User: The target is a CHRD domain-containing protein from Hortaea werneckii: MQGAKGFYEYGINSKEDYICWNIVLENFRGDYQSPADTATHIHEAPKGKSGPPRLAFPNPVPVGDGKKRISIGCMMGPFETGVISNGQDTAAGFKVKQIEDNPSAFFTDVHSSLAVPGAVRGQLS

The starting nanobody, numbered sequentially rather than by an antibody scheme, is: QVQLQESGGGLVQAGGSLRLSCAASGSISNIAMMDWDRQAPGKQRELVATIFSSGGTYYADSVKGRFTISRDNAKNTVYLQMNSLKPEDTAVYYCNAYVPVRGKPAPSYWGQGTQVTVSS

A model of the two together, with the target as the first chain:
């Protein structure tokens, strides 16, 4: 999506299997649209590739003058995305330690009706 | 249950400084993240700064370089050092804490807020 930008910050505790997030979008347009429980995800995929969602976060909501949207929170596993692949939720068996061990294998995106593959995308490393 | 108490607000002239404190009590062992938000009259609440239990921080663009969030783990207290204050920083400042829960986004715990007023 042209002009849309995202900032992503995460705090991971692999011992307790929790993740905290701060996701800030600018100039996001369209509706959130995804087959998952929400449209805001971390996916497992190499840079430039697609892959399954492993985490689904609450969608960012407008703040201030409405130019920015923010999603901020914490969540502890077991996780679910609402997407079923091979008979199981794509989050089944996923642990946040996997991100800690290999952050370059994961990316954040936010899906929009105007840019379905991901309106805003950023690799975790 | 987590209880949060903000303090340190007040009236200050533009260019001045204030230090806000947020003391946490109750069932605090699992607080994973804390933030400061603010709300000016007639405006929606705005995220100001975040500190993760790991020490990572985030700042809104409007305060970056002027505000610093920090934590004293021994006192279970988070601070917001506010320097170079401007009239547009006038707001009620709220502290917020997050305790992870299994399988769903954590509920937020909020303090009652502390007023900061910056006069020109």
């Amino acid at each position: 999506m042209q002009g849309a930008k995202g900032f992503y910050e995460y705090g991971i505790n692999s011992k307790e299997d929790y993740i905290c997030w701060n996701i800030v979008l600018e100039n996001f347009r369209g509706d959130y649209q995804s087959p998952a429980d929400t449209a805001t995800h971390i996916h497992e995929a190499p840079k430039g590739k697609s892959g399954p969602p492993r985490l689904a976060f609450p969608n960012p909501v407008p703040v201030g003058d409405g130019k920015k949207r923010i999603s901020i929170g914490c969540m502890m596993g077991p996780f679910e995305t609402g997407v079923i692949s091979n008979g199981q939720d794509t989050a089944a068996g996923f642990k946040v330690k996997q991100i800690e061990d290999n952050p370059s294998a994961f990316f954040t995106d936010v899906h929009s009706s105007l840019a379905v593959p991901g309106a805003v995308r950023g690799q975790l490393s | 249950q987590v209880q949060l108490q903000e303090s340190g607000g007040g009236l200050v002239q533009a260019g001045g400084s204030l230090r806000l404190s947020c003391a946490a009590s109750g069932s605090i062992s699992n607080i994973a993240m804390m933030d400061w938000d603010r709300q000016a009259p007639g405006k929606q609440r705005e995220l100001v700064a975040t500190i993760f239990s790991s020490g990572g921080t985030y700042y809104a663009d409007s305060v970056k370089g002027r505000f610093t969030i920090s934590r004293d783990n021994a006192k279970n207290t988070v601070y917001l050092q506010m320097n170079s204050l401007k009239p547009e920083d006038t707001a009620v400042y709220y502290c917020n804490a997050y305790v992870p829960v299994r399988g769903k986004p954590a509920p937020s715990y909020w303090g009652q807020g502390t007023q900061v007023t910056v006069s020109s």

How does it sit?

Advisor: All structures and binding effects here are computed, not measured. The binder's CDR3 forms backbone hydrogen bonds with C74 and M76 on a target strand. In CDR2, F52 rests on the target's E9, Y10, G11 and C20, while S53 hydrogen-bonds to its Y18. CDR1 meets the target's Y18, C20 and I72 to C74, and framework D61 forms a salt bridge with target K68. Each step alters the parent sequence, the best binder so far; the contact partners I name belong to the target.

User: What does Y98I in CDR3 do?

Advisor: Y98 lies against I72, G73 and C74. With isoleucine, the modelled interface deteriorates. I98 keeps G73 and C74 but loses I72, perhaps because it is shorter.

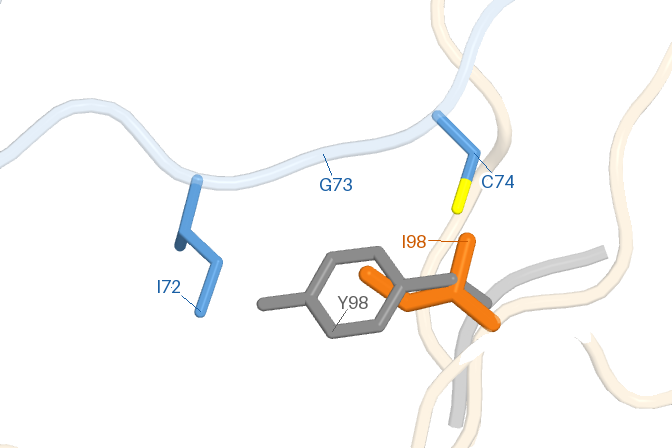
Y98I beside I72, G73 and C74, with the old side chain gray, the new one orange and target residues blue. These views use one predicted model apiece and draw its polar contacts as dashes; the discussion ignores those that don't recur across predictions.

User: How about A32L, T50Y and Y98A together?

Advisor: A32 in CDR1 touches Y18, T50 in CDR2 grazes N22 and I72, and Y98 covers I72 to C74. Predicted affinity is far lower, and no reliable binding arrangement emerges. Crowding at 32 or 50, or lost packing at 98, could be responsible.

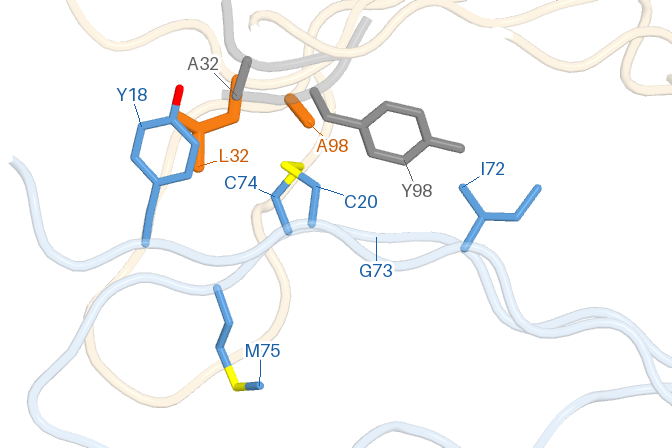
A32L and Y98A with Y18, C20 and I72 to M75.

User: And V101A?

Advisor: V101, in CDR3, hydrogen-bonds to M76 backbone to backbone. The substitution is predicted to be tolerated, without a gain. Alanine keeps that bond, suggesting the valine side chain adds little, although binder A106 loses its packing against C74.

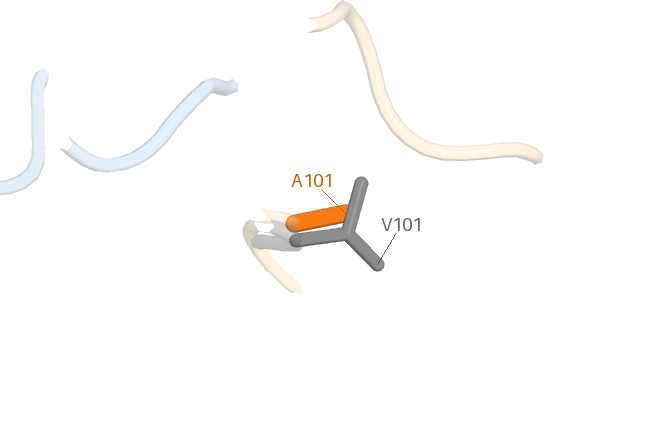
V101A, with no target residue near enough to be drawn.

User: What happens with Y58I, R102N and G103L?

Advisor: Y58 in CDR2 contacts N22 and V24. In CDR3, R102 skims M76 to P78, and G103 bonds to the M76 backbone. The combination is expected to reduce affinity. I58 trades V24 for E9, N102 remains peripheral, and L103 keeps its bond while adding F79 and E80. Binder L47 loses I70, but the contacts identify no single cause.

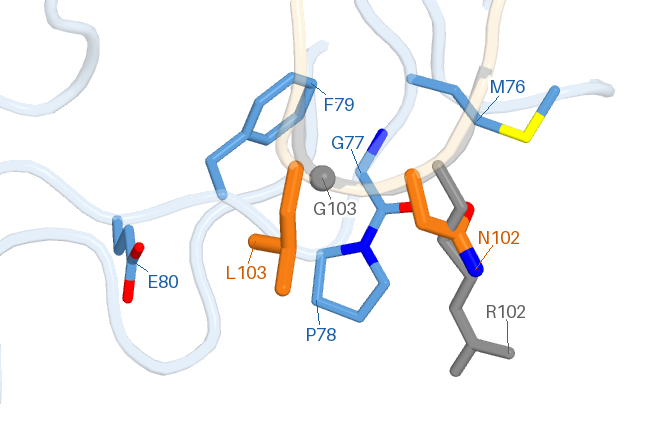
G103L and R102N beside M76 to E80.

User: What about Y58F, R102F and P105A?

Advisor: Y58 meets N22 and V24, R102 brushes M76 to P78, and P105 in CDR3 sits against W21 and P58. Predicted affinity is essentially unchanged. F58 and A105 retain those partners, and F102 settles against G77 and P78. The tyrosine hydroxyl and proline ring seem dispensable, unless opposing effects cancel.

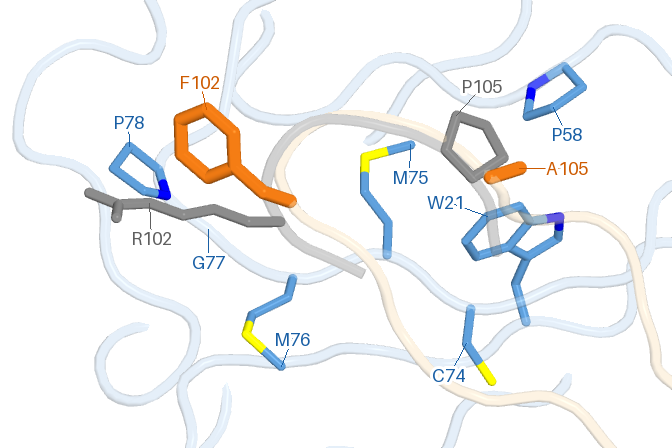
P105A and R102F with W21, P58 and C74 to P78.

User: What does A32Y do?

Advisor: A32 rests on Y18. Tyrosine is predicted to be severely damaging, leaving no dependable model of the complex. There is probably too little room for a ring, and similar crowding may have affected the earlier leucine.

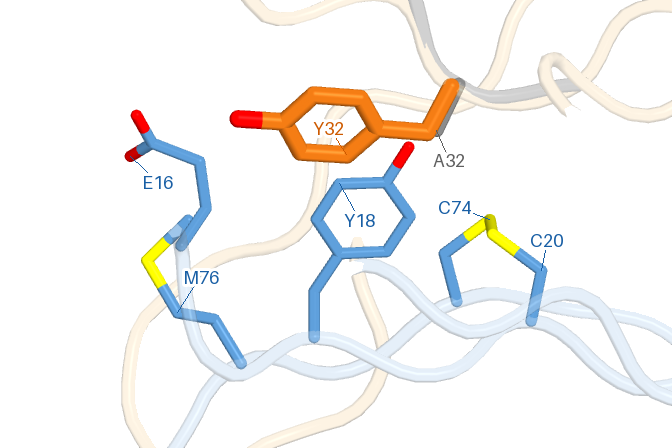
A32Y among E16, Y18, C20, C74 and M76.

User: And Y98G?

Advisor: Y98 spans I72 to C74. Here predicted affinity is lower. Glycine only grazes C74, and binder A106 loses its packing there too, so removing the ring probably leaves this strand poorly covered.

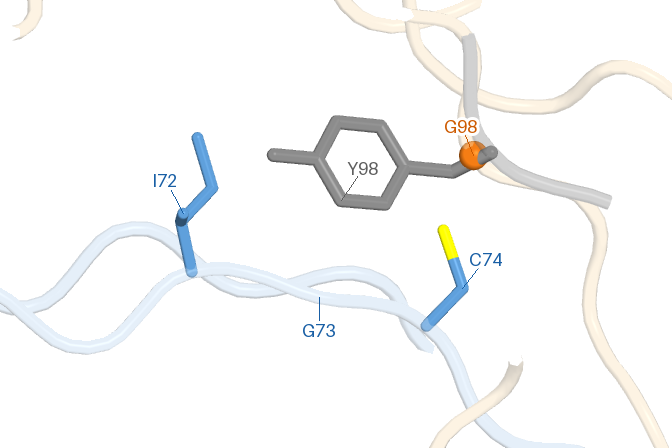
Y98G beside I72, G73 and C74.

User: How does A106G fare?

Advisor: A106, in CDR3, both presses against C74 and bonds to its backbone. The modelled interface improves, and G106 enters the parent sequence. The bond survives, while binder P100 gains contact with M75. Removing the methyl group may let the loop settle more comfortably along the strand.

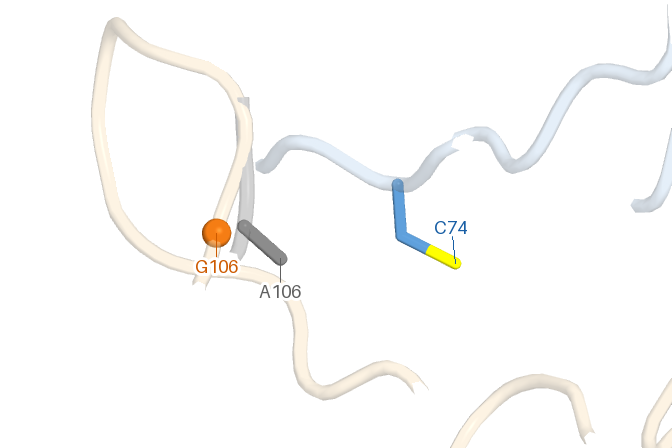
A106G next to C74.

User: What about A32G, Y58V and V101A?

Advisor: A32 touches Y18, Y58 contacts N22 and V24, and V101 bonds to the M76 backbone. Together they are expected to enhance affinity, so all are carried forward. G32 only skims Y18, C20 and C74, V58 meets E9 and N22, and A101 keeps its bond. Binder F52 gains W21, while Y98 loses G73 and C74. Smaller side chains may let the binder reseat, though none can be credited individually.

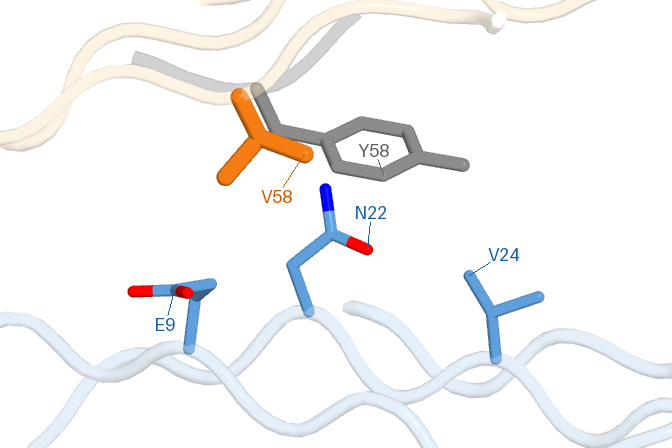
Y58V with E9, N22 and V24.

User: And T50D, P100Q and P105I?

Advisor: T50 now hydrogen-bonds to N22. P100 in CDR3 lies against Y18 and C74 to M76, and P105 against W21 and P58. This set is predicted to be damaging. D50 and I105 keep their partners, while Q100 gains a hydrogen bond to E16 but loses C74. Binder R102 gains P78, and L47 loses I72. Replacing both prolines might loosen the loop, or the new charge might be costly.

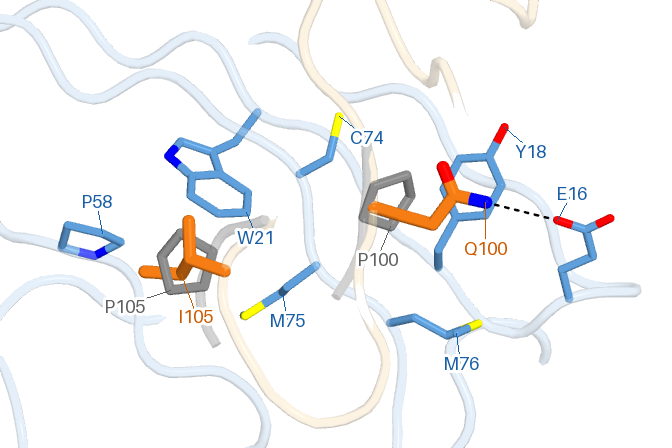
P100Q and P105I with E16, Y18, W21, P58 and C74 to M76.

User: What does Y98G do in this parent sequence?

Advisor: Y98 now rests only on I72. Predicted affinity stays about level, and the parent sequence stands. Glycine again just brushes C74, but the tyrosine presumably has less to lose in this setting.

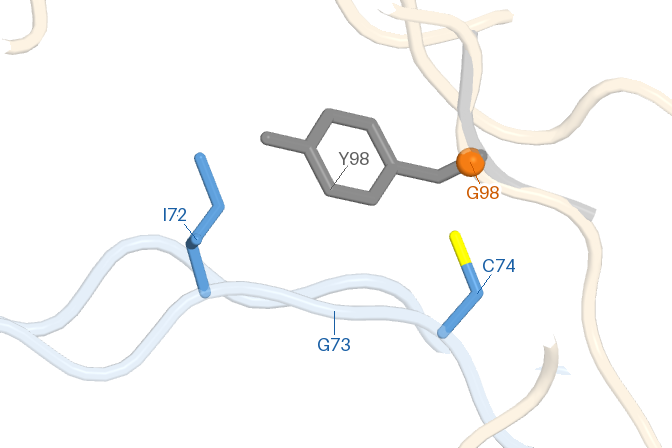
Y98G near I72, G73 and C74.

User: How about V99Y, G103R and G106N, all in CDR3?

Advisor: V99 grazes C74, while G103 and G106 form backbone bonds with M76 and C74, respectively. The modelled interface deteriorates. Y99 remains marginal, and R103 keeps its bond and adds a salt bridge to E80. N106 loses the C74 bond, a plausible but unisolated cause.

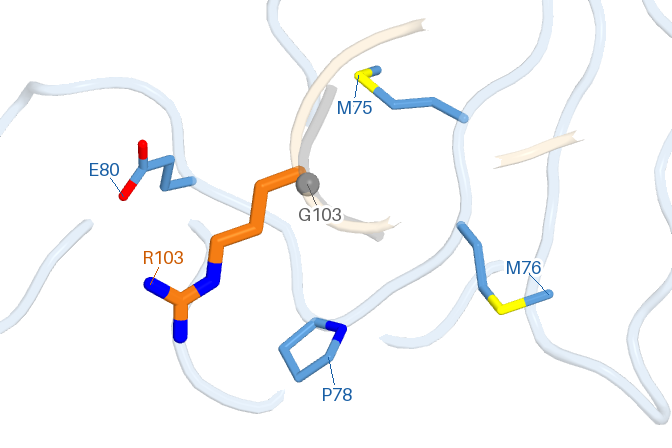
G103R with M75, M76, P78 and E80.

User: And G103R alone?

Advisor: G103 bonds to the M76 backbone. Arginine is predicted to be neutral and is not retained. It keeps that bond, adds another to the P78 backbone and forms a salt bridge with E80. Desolvation and lost side-chain freedom may offset those gains. This points to V99Y or G106N for the previous decline.

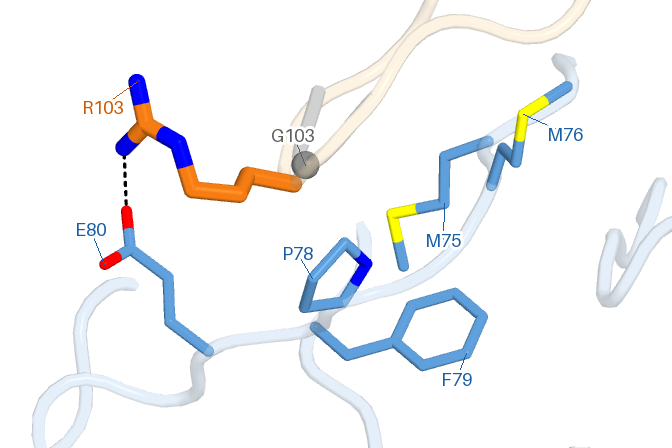
G103R beside M75, M76 and P78 to E80.

User: What does Y98I do now?

Advisor: Y98 still contacts only I72. Isoleucine is predicted to be advantageous and joins the parent sequence. It reaches I72, G73 and C74, although binder M33 loses I72. The intervening substitutions apparently let a compact, branched side chain fit where it previously fell short.

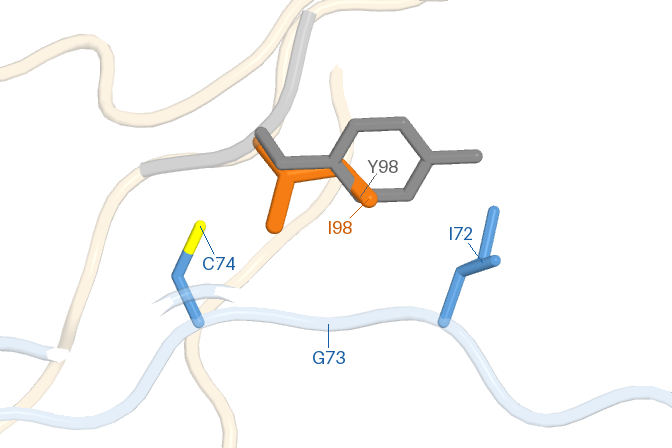
Y98I against I72, G73 and C74.

User: And G106A?

Advisor: G106 bonds to the C74 backbone. With alanine, predicted affinity is lower, so glycine stays. The bond persists, but contact with M75 passes from binder P100 to P105. This mirrors the earlier step and suggests that even a methyl group shifts the loop.

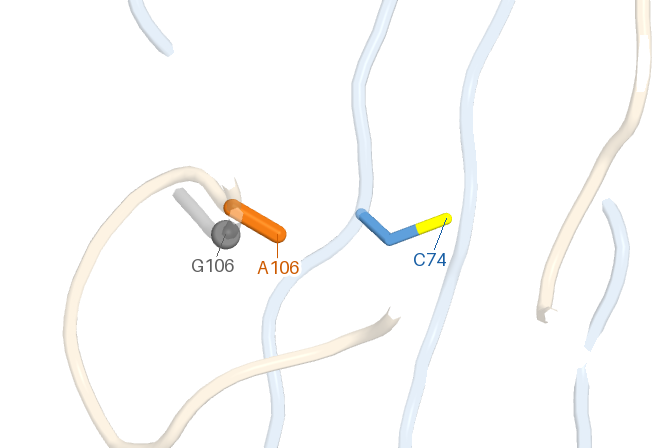
G106A next to C74.

User: Which design is best overall?

Advisor: The one carrying A32G, Y58V, Y98I, V101A and A106G: QVQLQESGGGLVQAGGSLRLSCAASGSISNIGMMDWDRQAPGKQRELVATIFSSGGTVYADSVKGRFTISRDNAKNTVYLQMNSLKPEDTAVYYCNAIVPARGKPGPSYWGQGTQVTVSS

Its predicted affinity is far higher than the starting design's, and its interface is modelled with confidence.

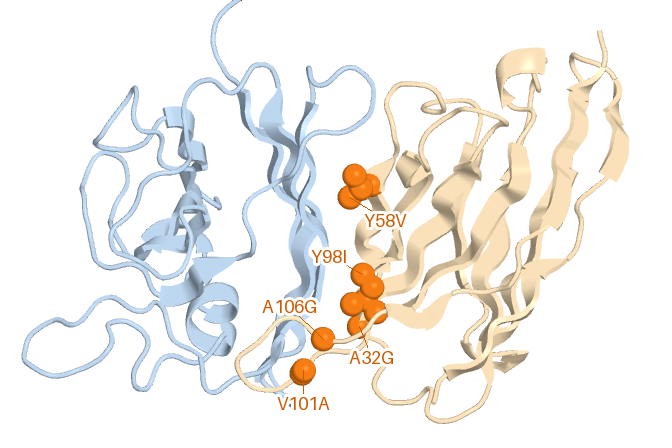
The final complex, with the target pale blue, the binder pale orange and side chains differing from the start as orange spheres.

User: So what does this target want from a binder?

Advisor: The predictions favor a CDR3 that follows the target strand, with backbone bonds from binder positions 101 and 103 to M76, and from 106 to C74. Glycine is preferred at 106, and alanine suffices at 101. Position 32 should stay small, while isoleucine at 98 covers the target's I72 to C74 once the other retained substitutions are present. V58 fits, though its own contribution is unresolved.

The binder's M33, F52, P100 and P105 supply further nonpolar packing, with polar links from T50, S53 and D61, but none is tested alone. The models argue against bulk at 32, against a side chain at 106, and against assuming that an added salt bridge to target E80 strengthens binding.